# Designing a nanobody against a Hymenobacter DUF4189 domain-containing protein

Target sequence: MKAFLFLAAFILFPLAKSNAQTAAYLCSQTGAYGYCYGNSNVNGCAYNMCVKYGGTSPYSVFSTSSKGYGALVVGTGSNGVRVIGASGGYSSGADAVNRAKNECISRGGQNIYVADTWNDQN

Starting nanobody, numbered sequentially along the chain: QVQLVESGGGLVQAGGSLRLSCAASGRTFIGPIMGWFRQAPGKEREFVAAIRRVGGSTYYADSVKGRFTISRDNAKNTVYLQMNSLKPEDTAVYYCAAFGFVDVSLTAENADYWGQGTQVTVSS

Backbone model:
């Protein structure tokens, strides 16, 4: 009975390989972040970028399989450590920016700014 | 994955002008900052100019301020370096560079992607 559930979950999980178009990672301890779009392995790319810039324990803060407009917003959290908000897969650049701002604010970001925007529909 | 391709280099008389272009190809991540470095024979590679994708903030080395202008076309993922009032000391290989992280010093050691370079030669 437990083997049935674990086997089924294991089989489905490997077959659902990520086709993500955008991903972002943050390390809450150091404020390092990484983000990538348009690659075949954006999660790996974003994780490695976060590590490269000092991430000791990166975690995913955003991922989408949708092409479209995206944005990265950077801010300073209440503990003085950098936080981010990210978005992707929007039909409008303005909406992507607004979503990324709201995500950054929800993580306590103050003095926020738009660090990057992109459109990966091409 | 990221390819940066420079163009527009060449031979020019002192006092002349050139415009360099750097196109980032593909849909691959290139980062929030693109810019230019240059390397003259026997010298270290030095920063010339950079521009942010968002907001368009520009940065220039003191040696080129007032003579060089960096700009970008975000739809084409292309940056341009307009070089006016060229001097023989501007002779160098000019390299396009991209920075994947907005919060780093604009030094060669911190650049994540490089083009192959384009030669600019300014004759007396």
């Amino acid at each position: 009975m437990k083997a049935f559930l674990f086997l089924a979950a294991f089989i489905l999980f490997p077959l659902a390989k990520s086709n993500a178009q955008t991903a972002a990672y943050l390390c809450s301890q150091t404020g390092a972040y990484g983000y990538c779009y348009g690659n075949s392995n954006v999660n790996g790319c974003a994780y490695n970028m976060c590590v490269k810039y000092g991430g000791t324990s990166p975690y995913s803060v955003f991922s989408t399989s949708s092409k479209g407009y995206g944005a990265l917003v950077v801010g300073t959290g209440s503990n003085g450590v950098r936080v981010i908000g990210a978005s992707g897969g929007y039909s409008s650049g303005a909406d992507a920016v607004n979503r990324a701002k709201n995500e950054c604010i929800s993580r306590g970001g103050q003095n926020i700014y738009v660090a990057d925007t992109w459109n990966d529909q091409n | 994955q990221v390819q940066l391709v420079e163009s527009g280099g060449g031979l020019v008389q002192a006092g002349g002008s050139l415009r360099l272009s750097c196109a980032a190809s593909g849909r691959t991540f290139i980062g929030p900052i693109m810019g230019w470095f240059r390397q003259a024979p026997g010298k270290e590679r030095e920063f010339v100019a950079a521009i942010r994708r968002v907001g368009g903030s520009t940065y220039y080395a003191d040696s080129v301020k007032g003579r060089f202008t960096i700009s970008r076309d975000n739809a084409k993922n292309t940056v341009y370096l307009q070089m006016n009032s060229l001097k023989p000391e501007d002779t160098a290989v000019y390299y396009c560079a991209a920075f994947g992280f907005v919060d780093v010093s604009l030094t060669a050691e911190n650049a994540d992607y490089w083009g192959q370079g384009t030669q600019v030669t300014v004759s007396s």

All structures and binding effects here are computational predictions rather than experimental measurements.

## 1. D112W

The swap D112W is predicted to be strongly deleterious. Asp112, in the nanobody's CDR3, forms a salt bridge with target Lys52 and a hydrogen bond with target Tyr53. Tryptophan is bulky and uncharged, and the candidate has no reliable binding pose. The starting design may depend on those polar contacts, or lack room for the ring.

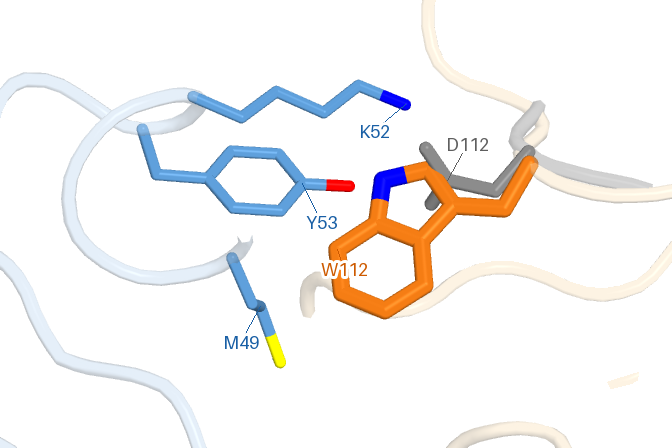
D112W laid onto the starting pose near target Met49, Lys52 and Tyr53, with the old side chain gray, the new one orange and target residues blue. The close-ups each come from a single predicted structure, whose polar contacts are dashed; some don't hold up in repeat predictions, and the text doesn't count them.

## 2. G100I

G100I, also in CDR3, is predicted to be highly deleterious. Gly100 only grazes target Tyr35 and Met49, which might suggest a space to fill. With isoleucine, however, the placement of the nanobody becomes uncertain. The loop probably needs glycine's small size or backbone freedom here.

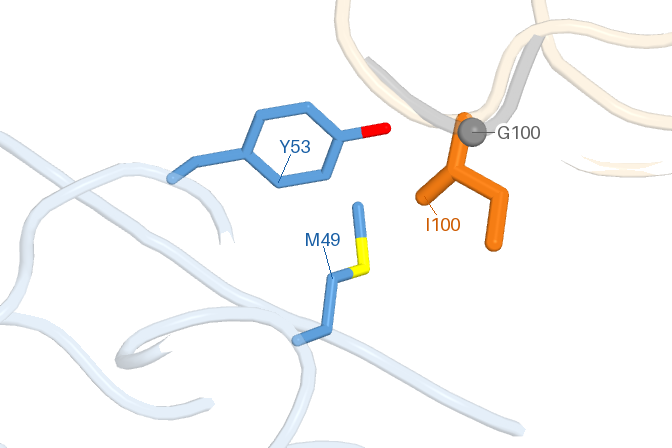
G100I superimposed on the starting pose beside target Met49 and Tyr53.

## 3. R27F

In CDR1, R27F has a deleterious predicted effect. Arg27 lies near the like charge of target Lys67, but it also rests against target Asn122 and hydrogen-bonds to its backbone. Phenylalanine removes both the charge and the hydrogen-bond donor, and no dependable pose emerges. The bond may be worth more than the repulsion costs.

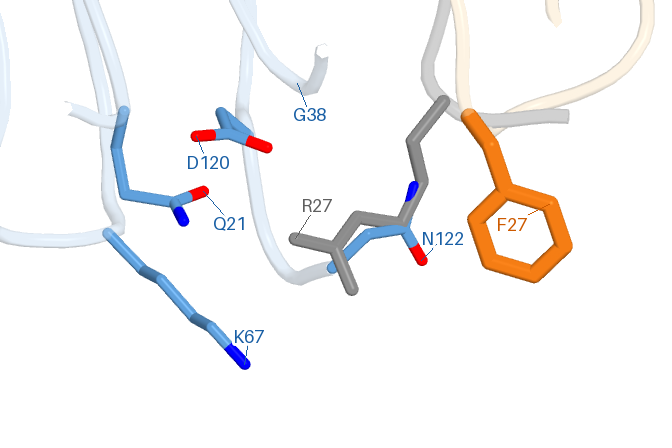
R27F with target Gln21, Gly38, Lys67, Asp120 and Asn122.

## 4. T28I + R53H

Together, T28I + R53H are predicted to be deleterious. Thr28 in CDR1 merely brushes target Tyr37, whereas Arg53 in CDR2 forms a salt bridge with target Asp116 and a hydrogen bond to the backbone of target Thr117. The candidate's pose is unresolved. Histidine, shorter and mostly uncharged, is the likelier cause, although the swaps are not separated.

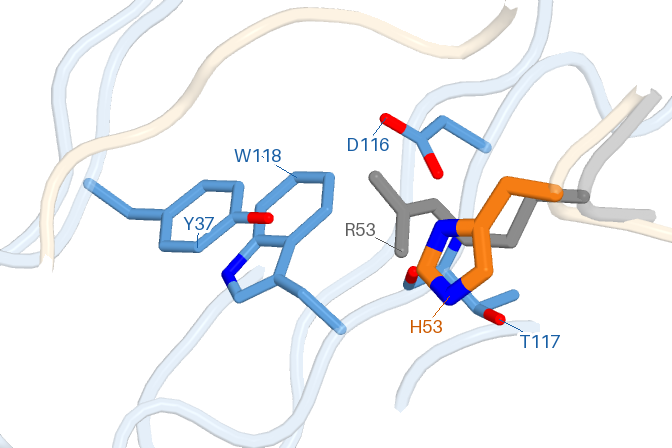
R53H with target Tyr37, Asp116, Thr117 and Trp118.

## 5. I30S + F101H + D112S

The combination I30S + F101H + D112S is predicted to be beneficial. In CDR1, Ile30 makes only glancing contact with target Tyr37, while Ser30 hydrogen-bonds to the backbone of target Tyr35 and lies against that residue and Met49. In CDR3, His101 retains phenylalanine's packing against target Tyr33 and Tyr53 and adds a hydrogen bond to the Tyr33 backbone. Ser112 gives up the salt bridge to target Lys52 but still bonds to Tyr53.

The backbones of nanobody Gly100 and Glu109 also gain hydrogen bonds to target Tyr53 and Lys52, respectively. No single swap can take the credit, and all three are carried forward in the best design so far.

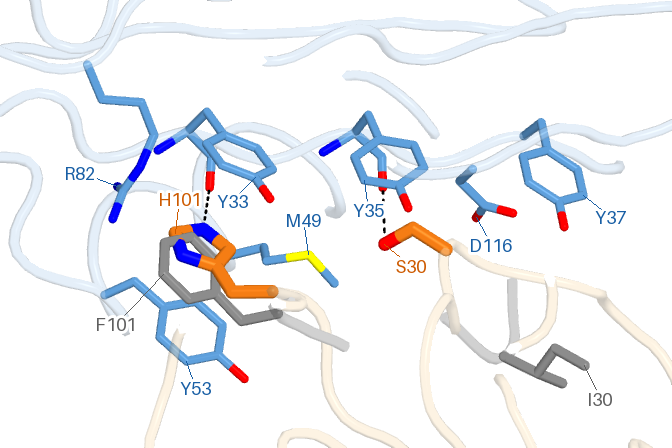
F101H and I30S among target Tyr33, Tyr35, Tyr37, Met49, Tyr53, Arg82 and Asp116.

## 6. S30Y + G100L

A strongly deleterious effect is predicted for S30Y + G100L. Ser30 bonds to the backbone of target Tyr35, and the Gly100 backbone to target Tyr53. Enlarging both nanobody residues leaves no trustworthy pose. Crowding at position 100 would agree with candidate 2, but the new tyrosine may contribute too.

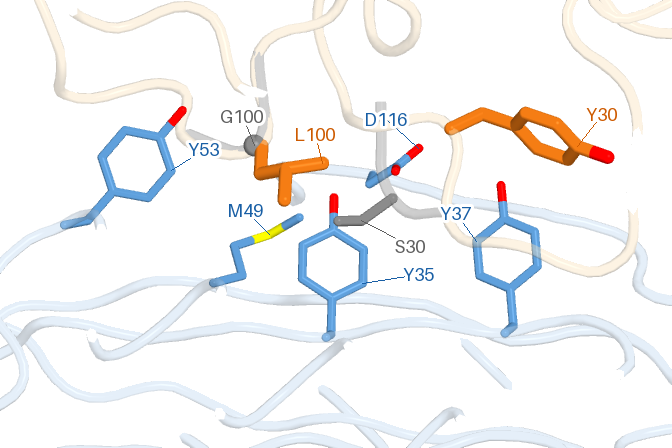
S30Y and G100L laid onto the earlier pose near target Tyr35, Tyr37, Met49, Tyr53 and Asp116.

## 7. D103K

The CDR3 charge reversal D103K is predicted to be severely deleterious. Asp103 forms a salt bridge with target Arg82, and with lysine the nanobody has no convincing placement. Losing the carboxylate and bringing a positive charge toward the arginine plausibly both matter.

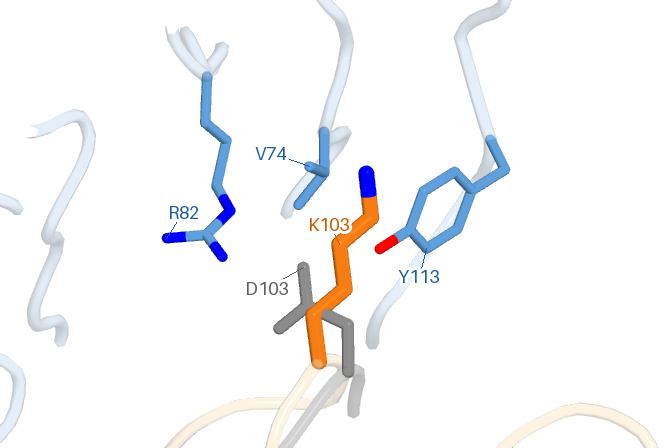
D103K superimposed on the earlier pose beside target Val74, Arg82 and Tyr113.

## 8. P32Y

For P32Y, the prediction is strongly deleterious. Pro32 in CDR1 sits against target Asp116, while the tyrosine candidate yields no reliable complex. Proline is compact and restrains the backbone, so a large aromatic replacement could crowd the interface or alter the loop's shape.

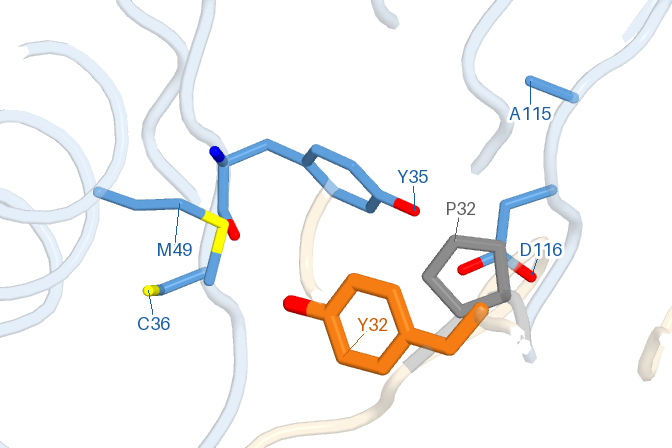
P32Y laid onto the earlier pose near target Tyr35, Cys36, Met49, Ala115 and Asp116.

## 9. H101Q

H101Q is predicted to be beneficial. Like histidine, Gln101 packs against target Tyr33 and Tyr53 and hydrogen-bonds to the Tyr33 backbone, so an aromatic ring is unnecessary. The gains appear at nanobody Asp103, which now hydrogen-bonds to target Tyr33 and Tyr113 and presses against Arg82. The flexible glutamine may let this stretch of CDR3 settle more closely. It joins the best design so far.

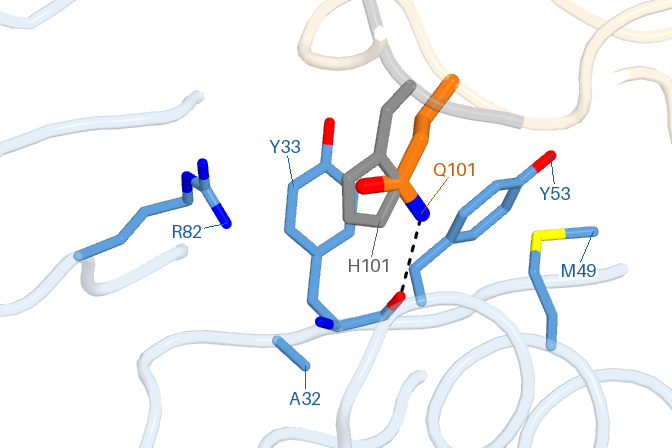
H101Q with target Ala32, Tyr33, Met49, Tyr53 and Arg82.

## 10. S30A

The predicted effect of S30A is neutral. In the best design so far, Ser30 no longer makes a persistent target contact, and neither does alanine, suggesting that the hydroxyl is dispensable. The nanobody's Gly100 backbone gains a hydrogen bond to target Tyr35 without evident benefit. Serine stays.

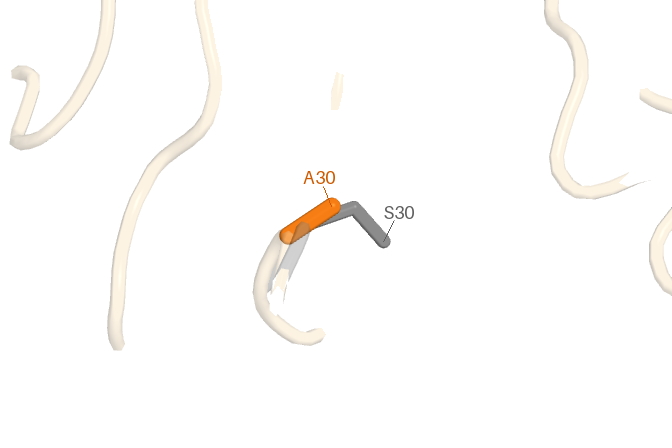
S30A, with no target residue close enough to be drawn.

## 11. G100F + V102L

G100F + V102L is predicted to be highly deleterious. Within CDR3, the Gly100 backbone bonds to target Tyr53 and Val102 contacts target Ala115. With both enlarged, the pose is uncertain. The result again suggests little room at position 100, and leaves the effect of leucine alone unknown.

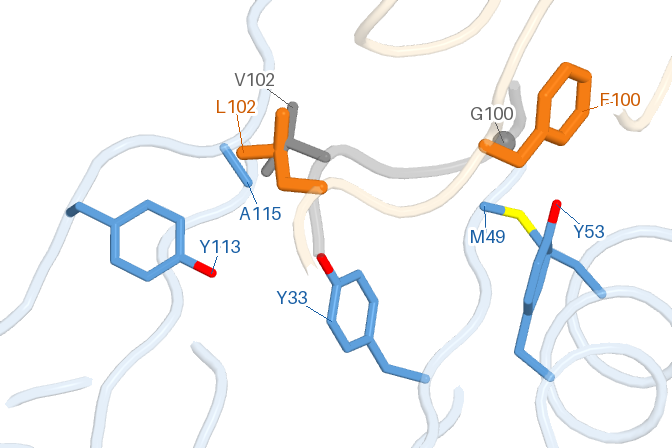
V102L and G100F with target Tyr33, Met49, Tyr53, Tyr113 and Ala115.

## 12. S112W

The swap S112W is predicted to be beneficial and enters the best design so far. Serine's hydrogen bond to target Tyr53 gives way to tryptophan packing against target Asn48, Met49 and Lys52. Methionine and the hydrocarbon stem of lysine suit a broad ring, which apparently outweighs losing both that bond and one from the nanobody's Ala111 backbone to Lys52.

The same tryptophan is strongly deleterious in the prediction for candidate 1. Here it replaces serine, so no salt bridge is sacrificed, and the nanobody carries Ser30 and Gln101. Its value seems to depend on the rest of the interface.

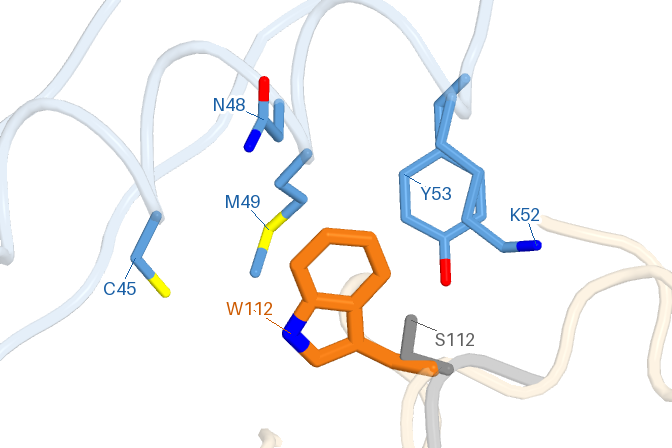
S112W against target Cys45, Asn48, Met49, Lys52 and Tyr53.

## 13. D103V

D103V has a strongly deleterious predicted effect. Asp103 hydrogen-bonds to target Tyr33 and Tyr113 and forms a salt bridge with target Arg82, whereas nonpolar valine makes no lasting contact. Nanobody Val102 gains packing against target Tyr113, but nanobody Arg27 loses its packing against target Asn122. Alongside candidate 7, this points to a need for the carboxylate itself.

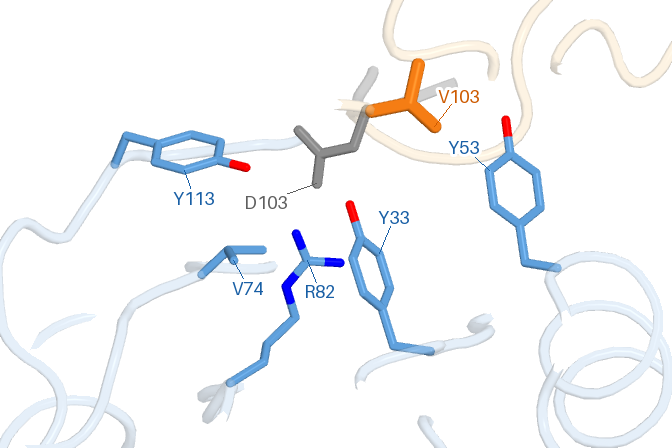
D103V with target Tyr33, Tyr53, Val74, Arg82 and Tyr113.

## 14. P32G + N110D

The pair P32G + N110D is predicted to be deleterious. Gly32 trades proline's contact with target Asp116 for a backbone hydrogen bond to target Tyr35. In CDR3, Asp110 keeps asparagine's backbone bond to target Tyr53 but loses the packing against it.

Nanobody Arg27 and Thr28 gain contacts around target Asn39 and Ser40, while Arg27 stops packing against target Asn122. Nanobody Arg53 loses its hydrogen bonds to target Tyr37 and Thr117. A loosened CDR1 could explain this rearrangement, but either swap may be responsible.

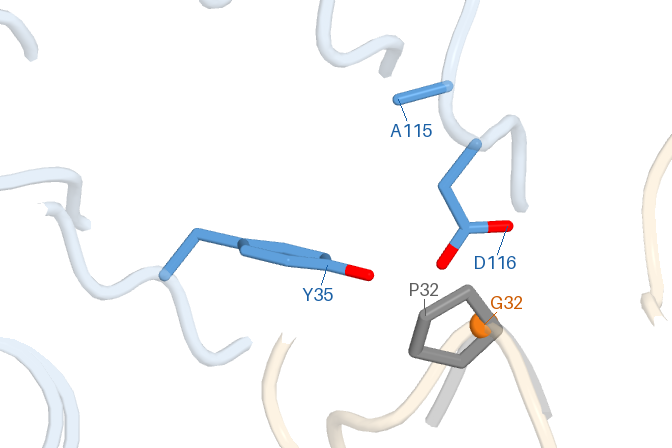
P32G near target Tyr35, Ala115 and Asp116.

## 15. S30E + R53W

For S30E + R53W, a severely deleterious effect is predicted. Ser30 only skims target Tyr37, while Arg53 hydrogen-bonds to that tyrosine and the target's Thr117 backbone and pairs with target Asp116. No credible pose remains. Tryptophan cannot replace arginine's charge, which echoes candidate 4, though the added glutamate may also interfere.

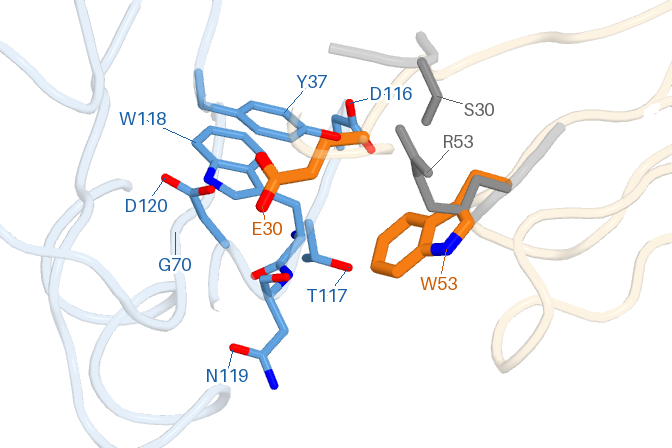
R53W and S30E laid onto the earlier pose near target Tyr37, Gly70, Asp116, Thr117, Trp118, Asn119 and Asp120.

## 16. S30I + E109D

S30I + E109D is predicted to be beneficial, and both swaps are kept. Serine's faint contact with target Tyr37 disappears, and Ile30 has no stable partner. In CDR3, Asp109 preserves glutamate's backbone bond to target Lys52. These contacts do not explain the gain.

Elsewhere, nanobody Gln101 now touches target Met49, the nanobody's Ala111 backbone regains its bond to target Lys52, and nanobody Trp112 exchanges target Asn48 for Cys45. Nanobody Pro32 and Val54 lose contact with target Asp116. CDR3 may fit the target's helix better, though neither swap is isolated as the cause.

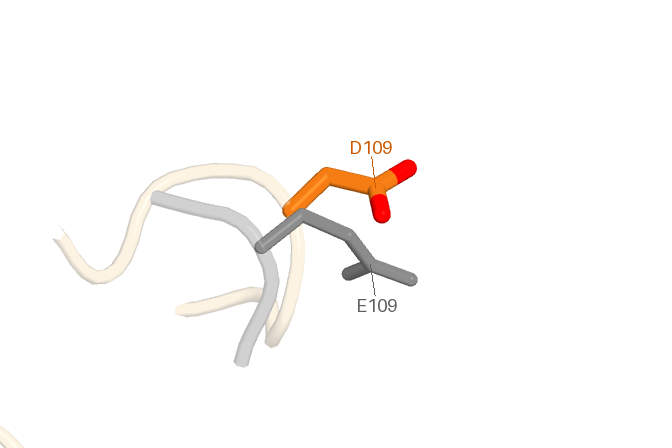
E109D, with no target residue close enough to be drawn.

## The final design

Candidate 16 is the best overall. It differs from the start by F101Q + E109D + D112W, with position 30 back to isoleucine. Its modelled interface is confident, and the combined change is predicted to be strongly beneficial.

Final sequence: QVQLVESGGGLVQAGGSLRLSCAASGRTFIGPIMGWFRQAPGKEREFVAAIRRVGGSTYYADSVKGRFTISRDNAKNTVYLQMNSLKPEDTAVYYCAAFGQVDVSLTADNAWYWGQGTQVTVSS

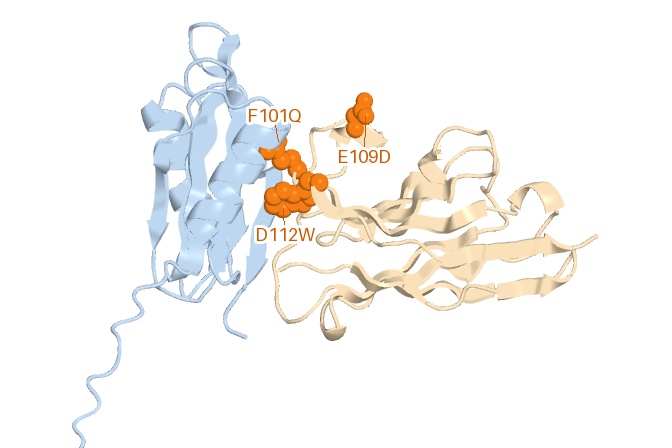
The final complex, with the target pale blue, the nanobody pale orange and side chains that differ from the start shown as orange spheres.

## What this target wants from a binder

The predictions favor a CDR3 that spans the target's Tyr33 strand and the helix bearing Met49, Lys52 and Tyr53. Nanobody position 101 does best with glutamine, which both packs and hydrogen-bonds. Position 103 calls for aspartate, facing target Tyr33 and Tyr113 and, in earlier designs, Arg82. Tryptophan at 112 suits the helix, but is favored only in designs carrying Gln101. Nanobody Val102 and Val104 supply small nonpolar contacts, while the backbone at 100 and 109–111 bonds to the helix.

Outside CDR3, the predictions favor keeping nanobody Arg27 against target Asn122, and nanobody Arg53 against target Tyr37, Asp116 and Thr117. Nanobody Phe29, never varied, covers target residues 35–37 and Met49. Position 30 accepts serine, alanine or isoleucine.

The changes to avoid are adding a bulky side chain at nanobody Gly100, removing the carboxylate at 103, and replacing Pro32 or either arginine. The evidence for Arg53, and for glycine at 32, comes only from paired swaps.